# A helical minibinder on DNA protection during starvation protein

The surface covered by the binder on its target, DNA protection during starvation protein, combined a helical face near the N terminus with neighbouring proline-containing loops. Nonpolar patches lay among hydrogen-bonding and charged side chains.

Target sequence: MTDSKTAPKKSAPPKGGADPEVASGVSQFLTPVVHELTVLAVNGKQAHWNVRGRDFLEVHEFLDTVVDHAQEWADLAAERVVALGLPIDARLSTIAKQTEAVDPKAGFKQSDETIADVVAQIDVATQKVNAAIEGLEDLDPASQDVAIEIRQGLDKDRWFLAAHTSVE

The 87-residue minibinder met this surface with its first two helices.

Starting binder sequence: SLAAEKAELARLQKRLAQLYPFEADAKTILADLQAEIEPLEGSGTDEYKGLKSMYAALADQLSRLQAVIIYVKKNIVDQKAEVKAAQ

Computed backbone of the complex, before any changes:
């Protein structure tokens, strides 16, 4: 329902660019997604290199798939922000200051611990993706669609990883 | 009607409340960038120029967002008068 009688002012489009409310909101919601997916890619690769133990080959190989997906999804989210006219600041120093992910412990780690650590990092990224899905629903459905796609992918990767845990 | 005018006022107030976090986020980002730029003042480096360019883009976006906020605030004032007139 549009309010045509008292025509409340919608966000005014910026001169020569996207609506500033839309651009600002998309950046606010998707930039943390870019950051946490970049962290997932970095820490996922760390896990891929240092995993030992039971189901080594399957976990080792799938972690590289998680990394590839995280990189692809980070690009998808970042390009959405840039497409609306705003730069993305995803420099490592910025990401290190902003990420809520916990750094993994250094050294070799057993498969069960490795899986738990990466699942926890997927969950940090998912938290930011969920905030974007909620915040973009009434703001920019096209950007919400990007977040929904990423969420579906994170859910699948989480499921595949978690399926390697102990049956107990 | 009074009910319709009150509903429109509530809608505008909700929109303003959604805009303020965007403004606050932009201000925080710009403050952080300014702190990063300050030690590089006068350097003329590509790093300095890149940071200044990012600052300028985000500052322009903040200015545009603040114009929207001002406009919504004016609409809220006008809508409060409409509610009062309908009582």
């Amino acid at each position: 329902m549009t309010d045509s009688k008292t025509a409340p002012k919608k966000s005014a489009p910026p001169k020569g660019g996207a609506d500033p409310e839309v651009a600002s909101g998309v950046s606010q919601f998707l930039t943390p997604v870019v950051h946490e997916l970049t962290v997932l890619a970095v820490n996922g690769k760390q896990a891929h290199w240092n995993v030992r133990g039971r189901d080594f080959l399957e976990v080792h190989e799938f972690l590289d798939t998680v990394v590839d997906h995280a990189q692809e999804w980070a690009d998808l989210a970042a390009e959405r922000v840039v497409a609306l006219g705003l730069p993305i600041d995803a420099r490592l120093s910025t990401i290190a200051k902003q990420t809520e992910a916990v750094d993994p412990k250094a050294g070799f780690k057993q498969s069960d611990e490795t899986i738990a650590d990466v699942v926890a990092q997927i969950d940090v990224a998912t938290q930011k993706v969920n905030a974007a899905i909620e915040g973009l629903e009434d703001l920019d459905p096209a950007s919400q669609d990007v977040a929904i796609e990423i969420r579906q992918g994170l859910d699948k990767d989480r499921w595949f990883l978690a399926a390697h845990t102990s049956v107990e | 009607s009074l009910a319709a005018e009150k509903a429109e006022l509530a809608r505008l107030q909700k929109r303003l409340a959604q805009l303020y976090p965007f403004e606050a986020d932009a201000k925080t980002i710009l403050a952080d960038l300014q702190a990063e730029i300050e030690p590089l003042e006068g350097s003329g480096t590509d790093e300095y120029k890149g940071l200044k360019s990012m600052y300028a883009a985000l500052a322009d976006q903040l200015s545009r967002l603040q114009a929207v906020i001002i406009y919504v605030k004016k609409n809220i004032v006008d809508q409060k008068a409409e509610v009062k007139a309908a009582q």

Each mutant was made from, and compared with, the best design so far. All structures and binding effects were computed rather than measured.

## p.Ala26Glu

The predicted effect of p.Ala26Glu on binding was positive. Alanine in the binder's first helix had made no steady contact, whereas the longer glutamate hydrogen-bonded to target Ser24. Pairing a carboxylate with that hydroxyl probably explained the gain, and the mutation was carried forward.

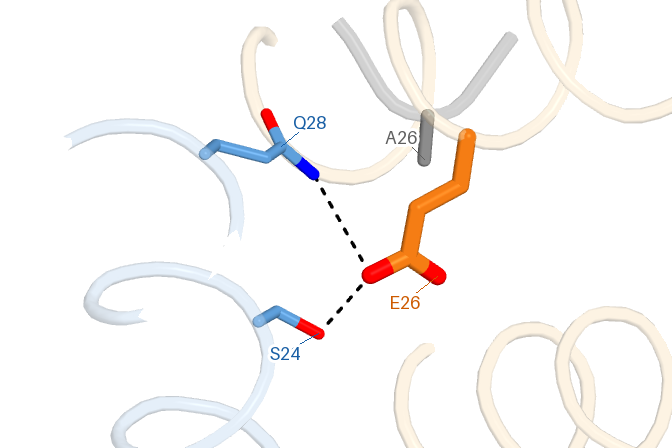
The p.Ala26Glu site, with the old side chain gray, the new one orange, and target Ser24 and Gln28 blue. Only one of the repeated predictions is pictured each time, with dashes for its possible hydrogen bonds; only those that persist from model to model count as bonds in the text.

## p.Gln61Val

Modelled binding deteriorated sharply after p.Gln61Val. From the second helix, glutamine had hydrogen-bonded to the target's Pro20 backbone and Ser24 while resting against Pro20 and Leu86. Valine's short side chain could supply neither bond, and no reliable binding arrangement emerged.

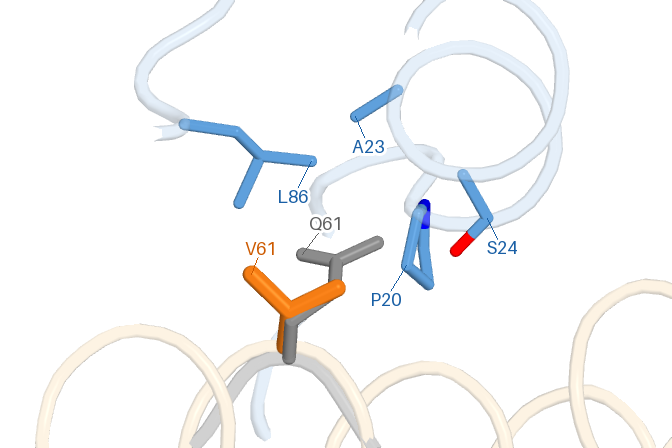
Mutant p.Gln61Val overlaid on the earlier pose, with target Pro20, Ser24 and Leu86.

## p.Glu26Pro

In the binder, p.Glu26Pro was expected to lower affinity greatly. The mutant could not be placed with confidence. Proline removed the hydrogen-bond partner of target Ser24 and may also have distorted the binder's first helix.

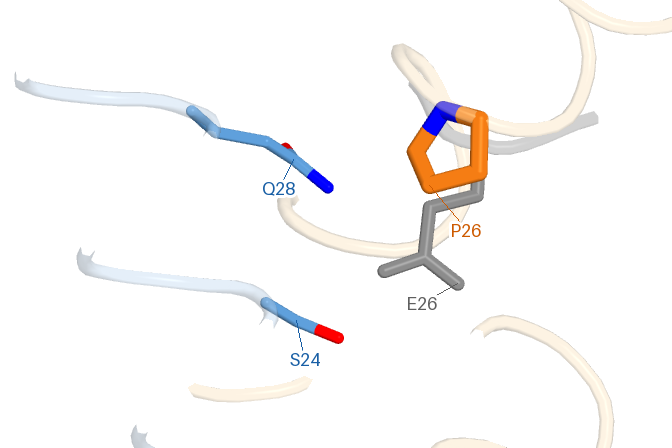
Mutant p.Glu26Pro overlaid on the earlier pose, with target Ser24 and Gln28.

## p.Glu26Tyr

Against the best design so far, p.Glu26Tyr was predicted to bind far more weakly. Its placement was uncertain. Although tyrosine can form hydrogen bonds, its bulky ring probably could not reproduce glutamate's approach to target Ser24.

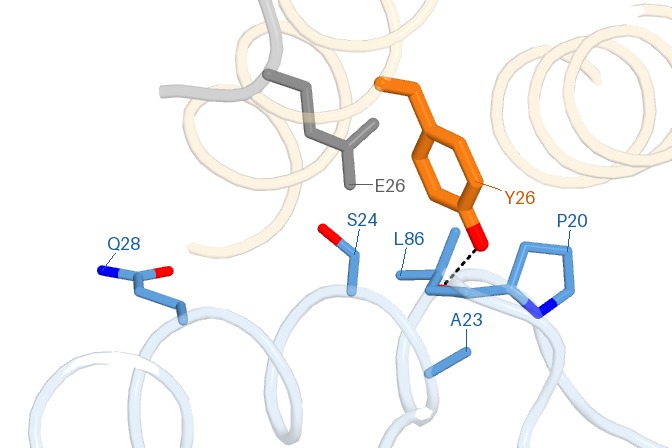
The p.Glu26Tyr site with target Pro20, Ser24, Gln28 and Leu86.

## p.Phe22Ile

With p.Phe22Ile, the binder was expected to hold the target less avidly. Phenylalanine in the first helix had covered target Ser24, Gly25, Gln28, Phe29 and Leu139, with a backbone hydrogen bond to Gln28. Isoleucine reached only Ser24 and Gly25, apparently giving up coverage without compensation.

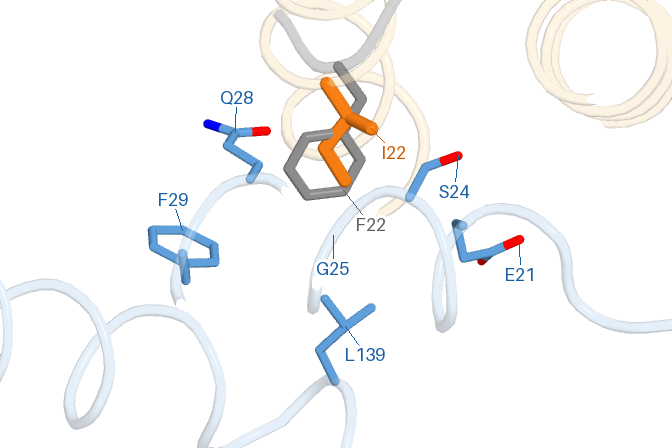
The p.Phe22Ile site with target Ser24, Gly25, Phe29 and Leu139.

## p.Leu65Arg

The prediction for p.Leu65Arg was a large setback. Leucine in the second helix had lain against target Ser24, whereas arginine yielded no dependable complex. A long, charged side chain may have crowded the hydrogen bonds around that serine.

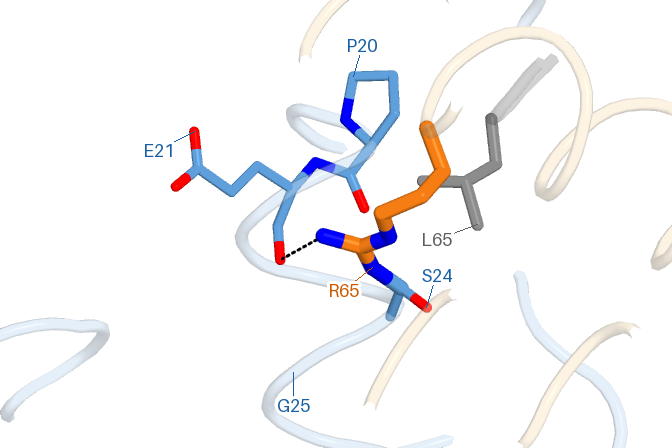
The p.Leu65Arg site with target Pro20, Glu21 and Ser24.

## p.Glu36Tyr

The computed effect of p.Glu36Tyr was strongly negative. Glutamate in the first helix had formed a salt bridge with target Arg91. Neutral tyrosine could not replace that charge pairing, a plausible reason why the mutant lacked a well-defined position on the target.

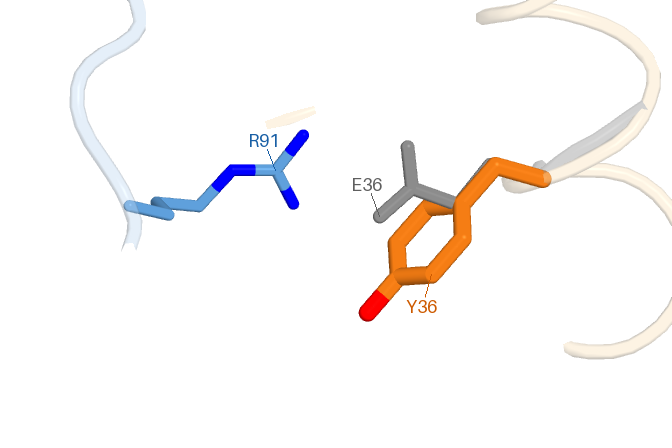
Mutant p.Glu36Tyr overlaid on the earlier pose, with target Arg91.

## p.Met54Asp

Predicted binding deteriorated greatly after p.Met54Asp. Methionine in the second helix had fitted against target Pro87 and Asp89, but aspartate gave no trustworthy arrangement. Losing the long, flexible side chain probably mattered, perhaps compounded by repulsion from Asp89.

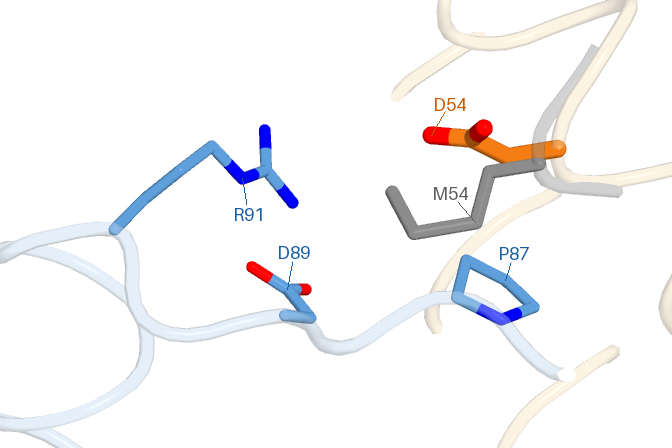
Mutant p.Met54Asp overlaid on the earlier pose, with target Pro87, Asp89 and Arg91.

## p.Leu51Glu

The mutation p.Leu51Glu was expected to lower affinity. Leucine in the second helix had only grazed target Arg91, and glutamate formed a salt bridge with it. The contacts therefore did not explain the decline: an added ion pair was no guarantee of improvement.

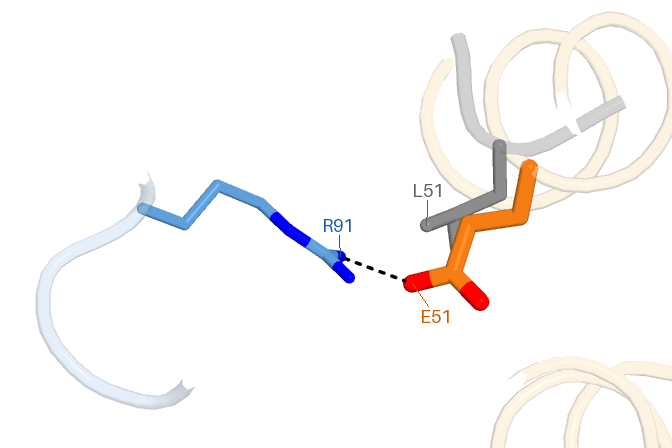
The p.Leu51Glu site with target Arg91.

## p.Glu26Leu

Compared with the best design so far, p.Glu26Leu was modelled as a much weaker binder. No convincing complex emerged. Leucine approached glutamate in size but offered target Ser24 no hydrogen bond, suggesting that filling the space was insufficient.

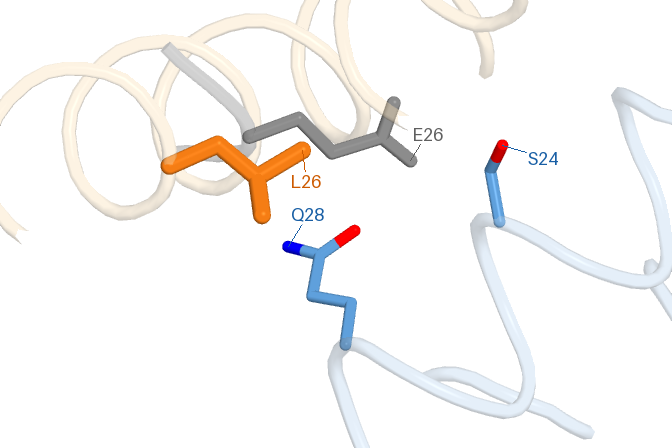
The p.Glu26Leu site with target Ser24 and Gln28.

## p.Met54Ile

With p.Met54Ile, the binder was predicted to bind far less avidly. Isoleucine preserved nonpolar character, yet the mutant could not be reliably positioned. Together with the aspartate result, this suggested that contact with target Pro87 and Asp89 depended on methionine's reach and flexibility.

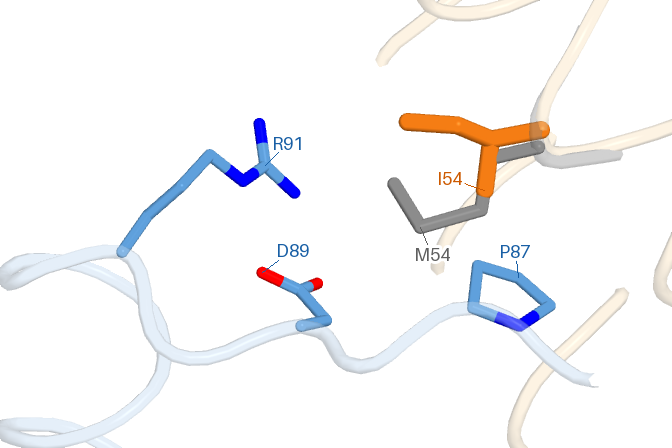
Mutant p.Met54Ile overlaid on the earlier pose, with target Pro87, Asp89 and Arg91.

## p.Tyr71Glu

The prediction for p.Tyr71Glu was an essentially neutral change. Tyrosine in the second helix had brushed target Lys9, and glutamate lay just as lightly against target Ser11. Neither contact appeared to contribute much, and tyrosine was retained.

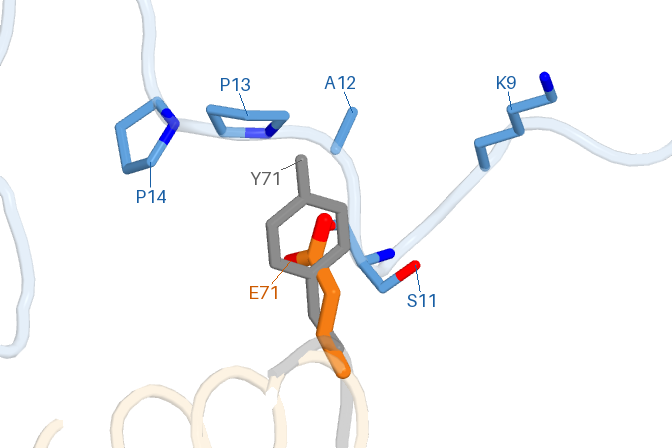
The p.Tyr71Glu site with target Lys9 and Ser11 through Pro14.

## p.Phe22Thr

The modelled effect of p.Phe22Thr on binding was roughly neutral. Threonine lost the ring's contacts with target Gly25, Phe29 and Leu139, but still touched Ser24 and hydrogen-bonded to Gln28. Elsewhere, binder Arg15, Val68 and Tyr71 gained packing against target Glu21, Pro14 and Ser11, respectively. These interactions may have offset the lost coverage. Phenylalanine was kept.

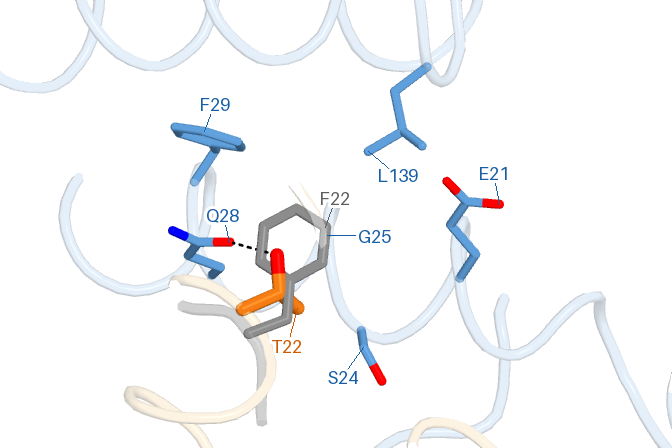
The p.Phe22Thr site with target Ser24, Gln28, Phe29 and Leu139.

## p.Leu19Arg

Computed binding fell steeply after p.Leu19Arg. Leucine in the first helix had rested against target Glu21. Despite its complementary charge, arginine left the binder's placement unresolved, so the site may have depended on compact nonpolar packing along the glutamate side chain.

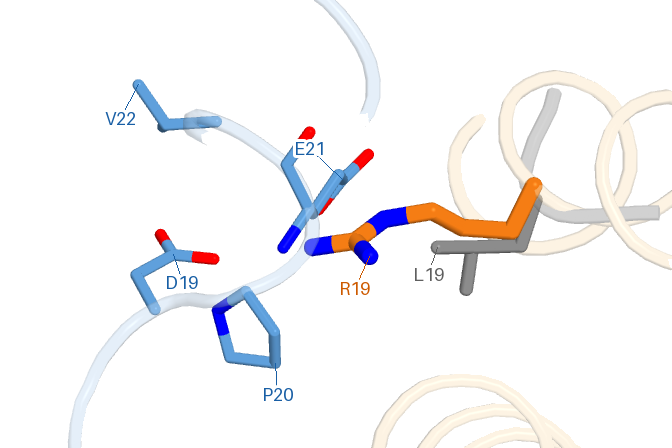
Mutant p.Leu19Arg overlaid on the earlier pose, with target Asp19 through Val22.

## p.Phe22Asp

The mutation p.Phe22Asp was expected to reduce affinity severely. No credible interface replaced the one made with phenylalanine. Unlike neutral threonine, aspartate would have brought a charge toward target Phe29 and Leu139, where shedding its surrounding water was probably costly.

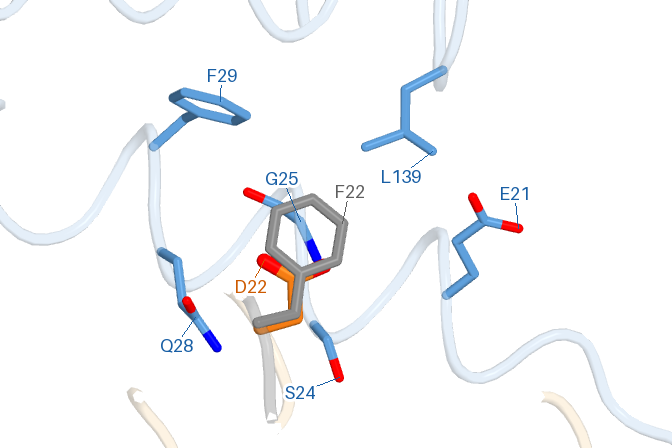
Mutant p.Phe22Asp overlaid on the earlier pose, with target Glu21, Gln28, Phe29 and Leu139.

## p.Leu58His

Relative to the best design so far, p.Leu58His was predicted to bind more tightly. Leucine in the second helix had contacted target Pro87, while histidine's flat ring met both Leu86 and Pro87. The binder also shifted: its Arg15 gained a salt bridge with target Asp19, and its Leu65 and Ala67 settled against target Pro20 and Pro14, respectively. The benefit may thus have been spread across the interface. The mutation was carried forward.

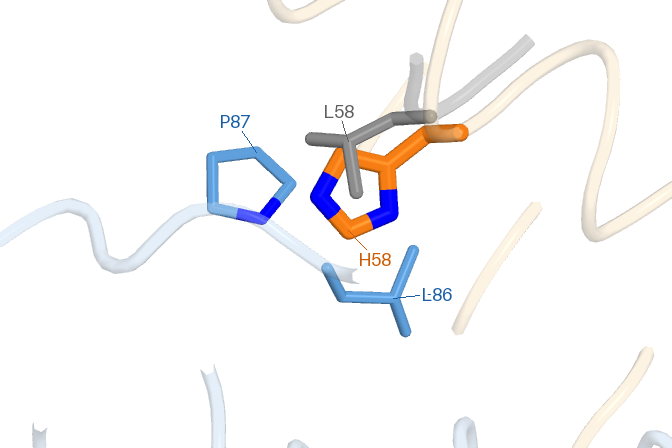
The p.Leu58His site with target Leu86 and Pro87.

## p.Ala67Glu

With p.Ala67Glu, the binder was expected to bind much as before. Alanine in the second helix had touched target Pro14, whereas glutamate found no lasting partner. Binder Tyr71 and Asp78 also lost their respective contacts with target Pro13 and Lys10, suggesting that these loop contacts counted for little. Alanine stayed.

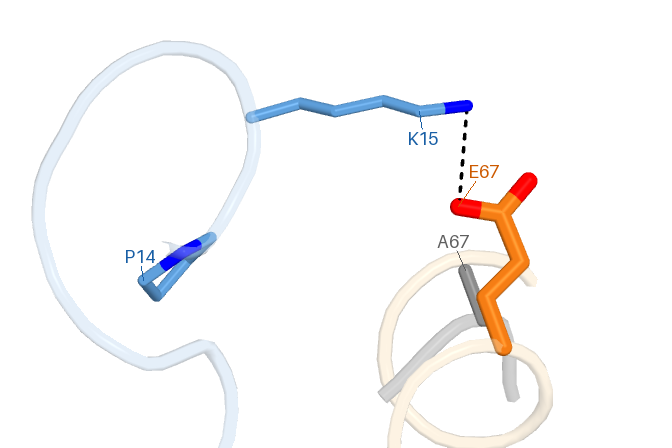
The p.Ala67Glu site with target Pro14 and Lys15.

## p.Asp25Gly

The prediction for p.Asp25Gly was an improvement. Aspartate in the first helix had leaned on target Gln28, which glycine scarcely reached. Binder Glu26 gained packing against target Ser24, while binder Asp78 lost contact with target Lys10. Removing an adjacent acidic side chain may have let Glu26 sit more favorably, outweighing glycine's usual cost to a helix. The mutation was kept.

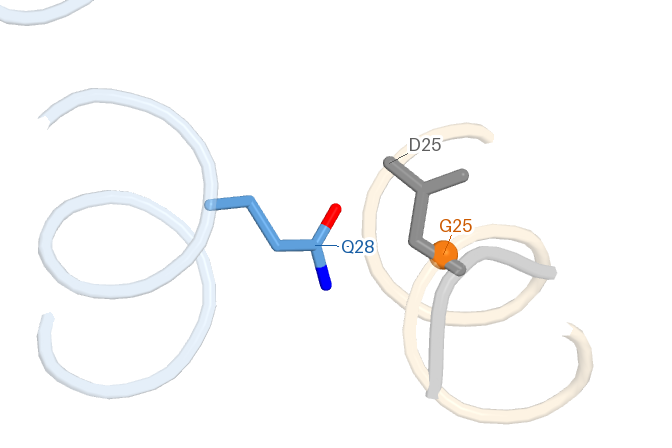
The p.Asp25Gly site with target Gln28.

## The p.Asp25Gly+p.Ala26Glu+p.Leu58His design

The best design overall carried p.Asp25Gly+p.Ala26Glu+p.Leu58His. It ranked far above the starting design in predicted binding, and its interface was modelled with confidence.

Final binder sequence: SLAAEKAELARLQKRLAQLYPFEAGEKTILADLQAEIEPLEGSGTDEYKGLKSMYAAHADQLSRLQAVIIYVKKNIVDQKAEVKAAQ

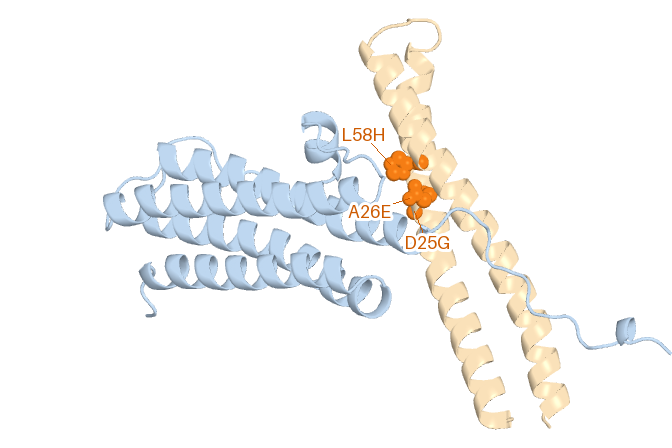
The whole final complex, with the target pale blue, the binder pale orange, and side chains differing from the start as orange spheres.

## What the target favored

The predictions favored a polar centre, with binder Glu26 and Gln61 both hydrogen-bonding to target Ser24, and Gln61 also to the target's Pro20 backbone. Nearby, they favored leucine at binder positions 19 and 65, and glycine over aspartate at 25. Position 22 accepted either phenylalanine, which reached target Phe29 and Leu139, or hydrogen-bonding threonine. Along the target loop from Leu86 to Arg91, the preferred binder residues were flexible Met54, the ring of His58, and acidic Glu36 opposite Arg91.

The changes to avoid, by these predictions, were arginine at binder positions 19 or 65, aspartate or isoleucine at 22 or 54, proline or bulky uncharged residues at 26, tyrosine at 36, glutamate at 51 and valine at 61. Positions 67 and 71, facing the target's N-terminal loop, tolerated glutamate without benefit. Throughout, side-chain shape and hydrogen-bond geometry appeared to be better guides than charge complementarity alone.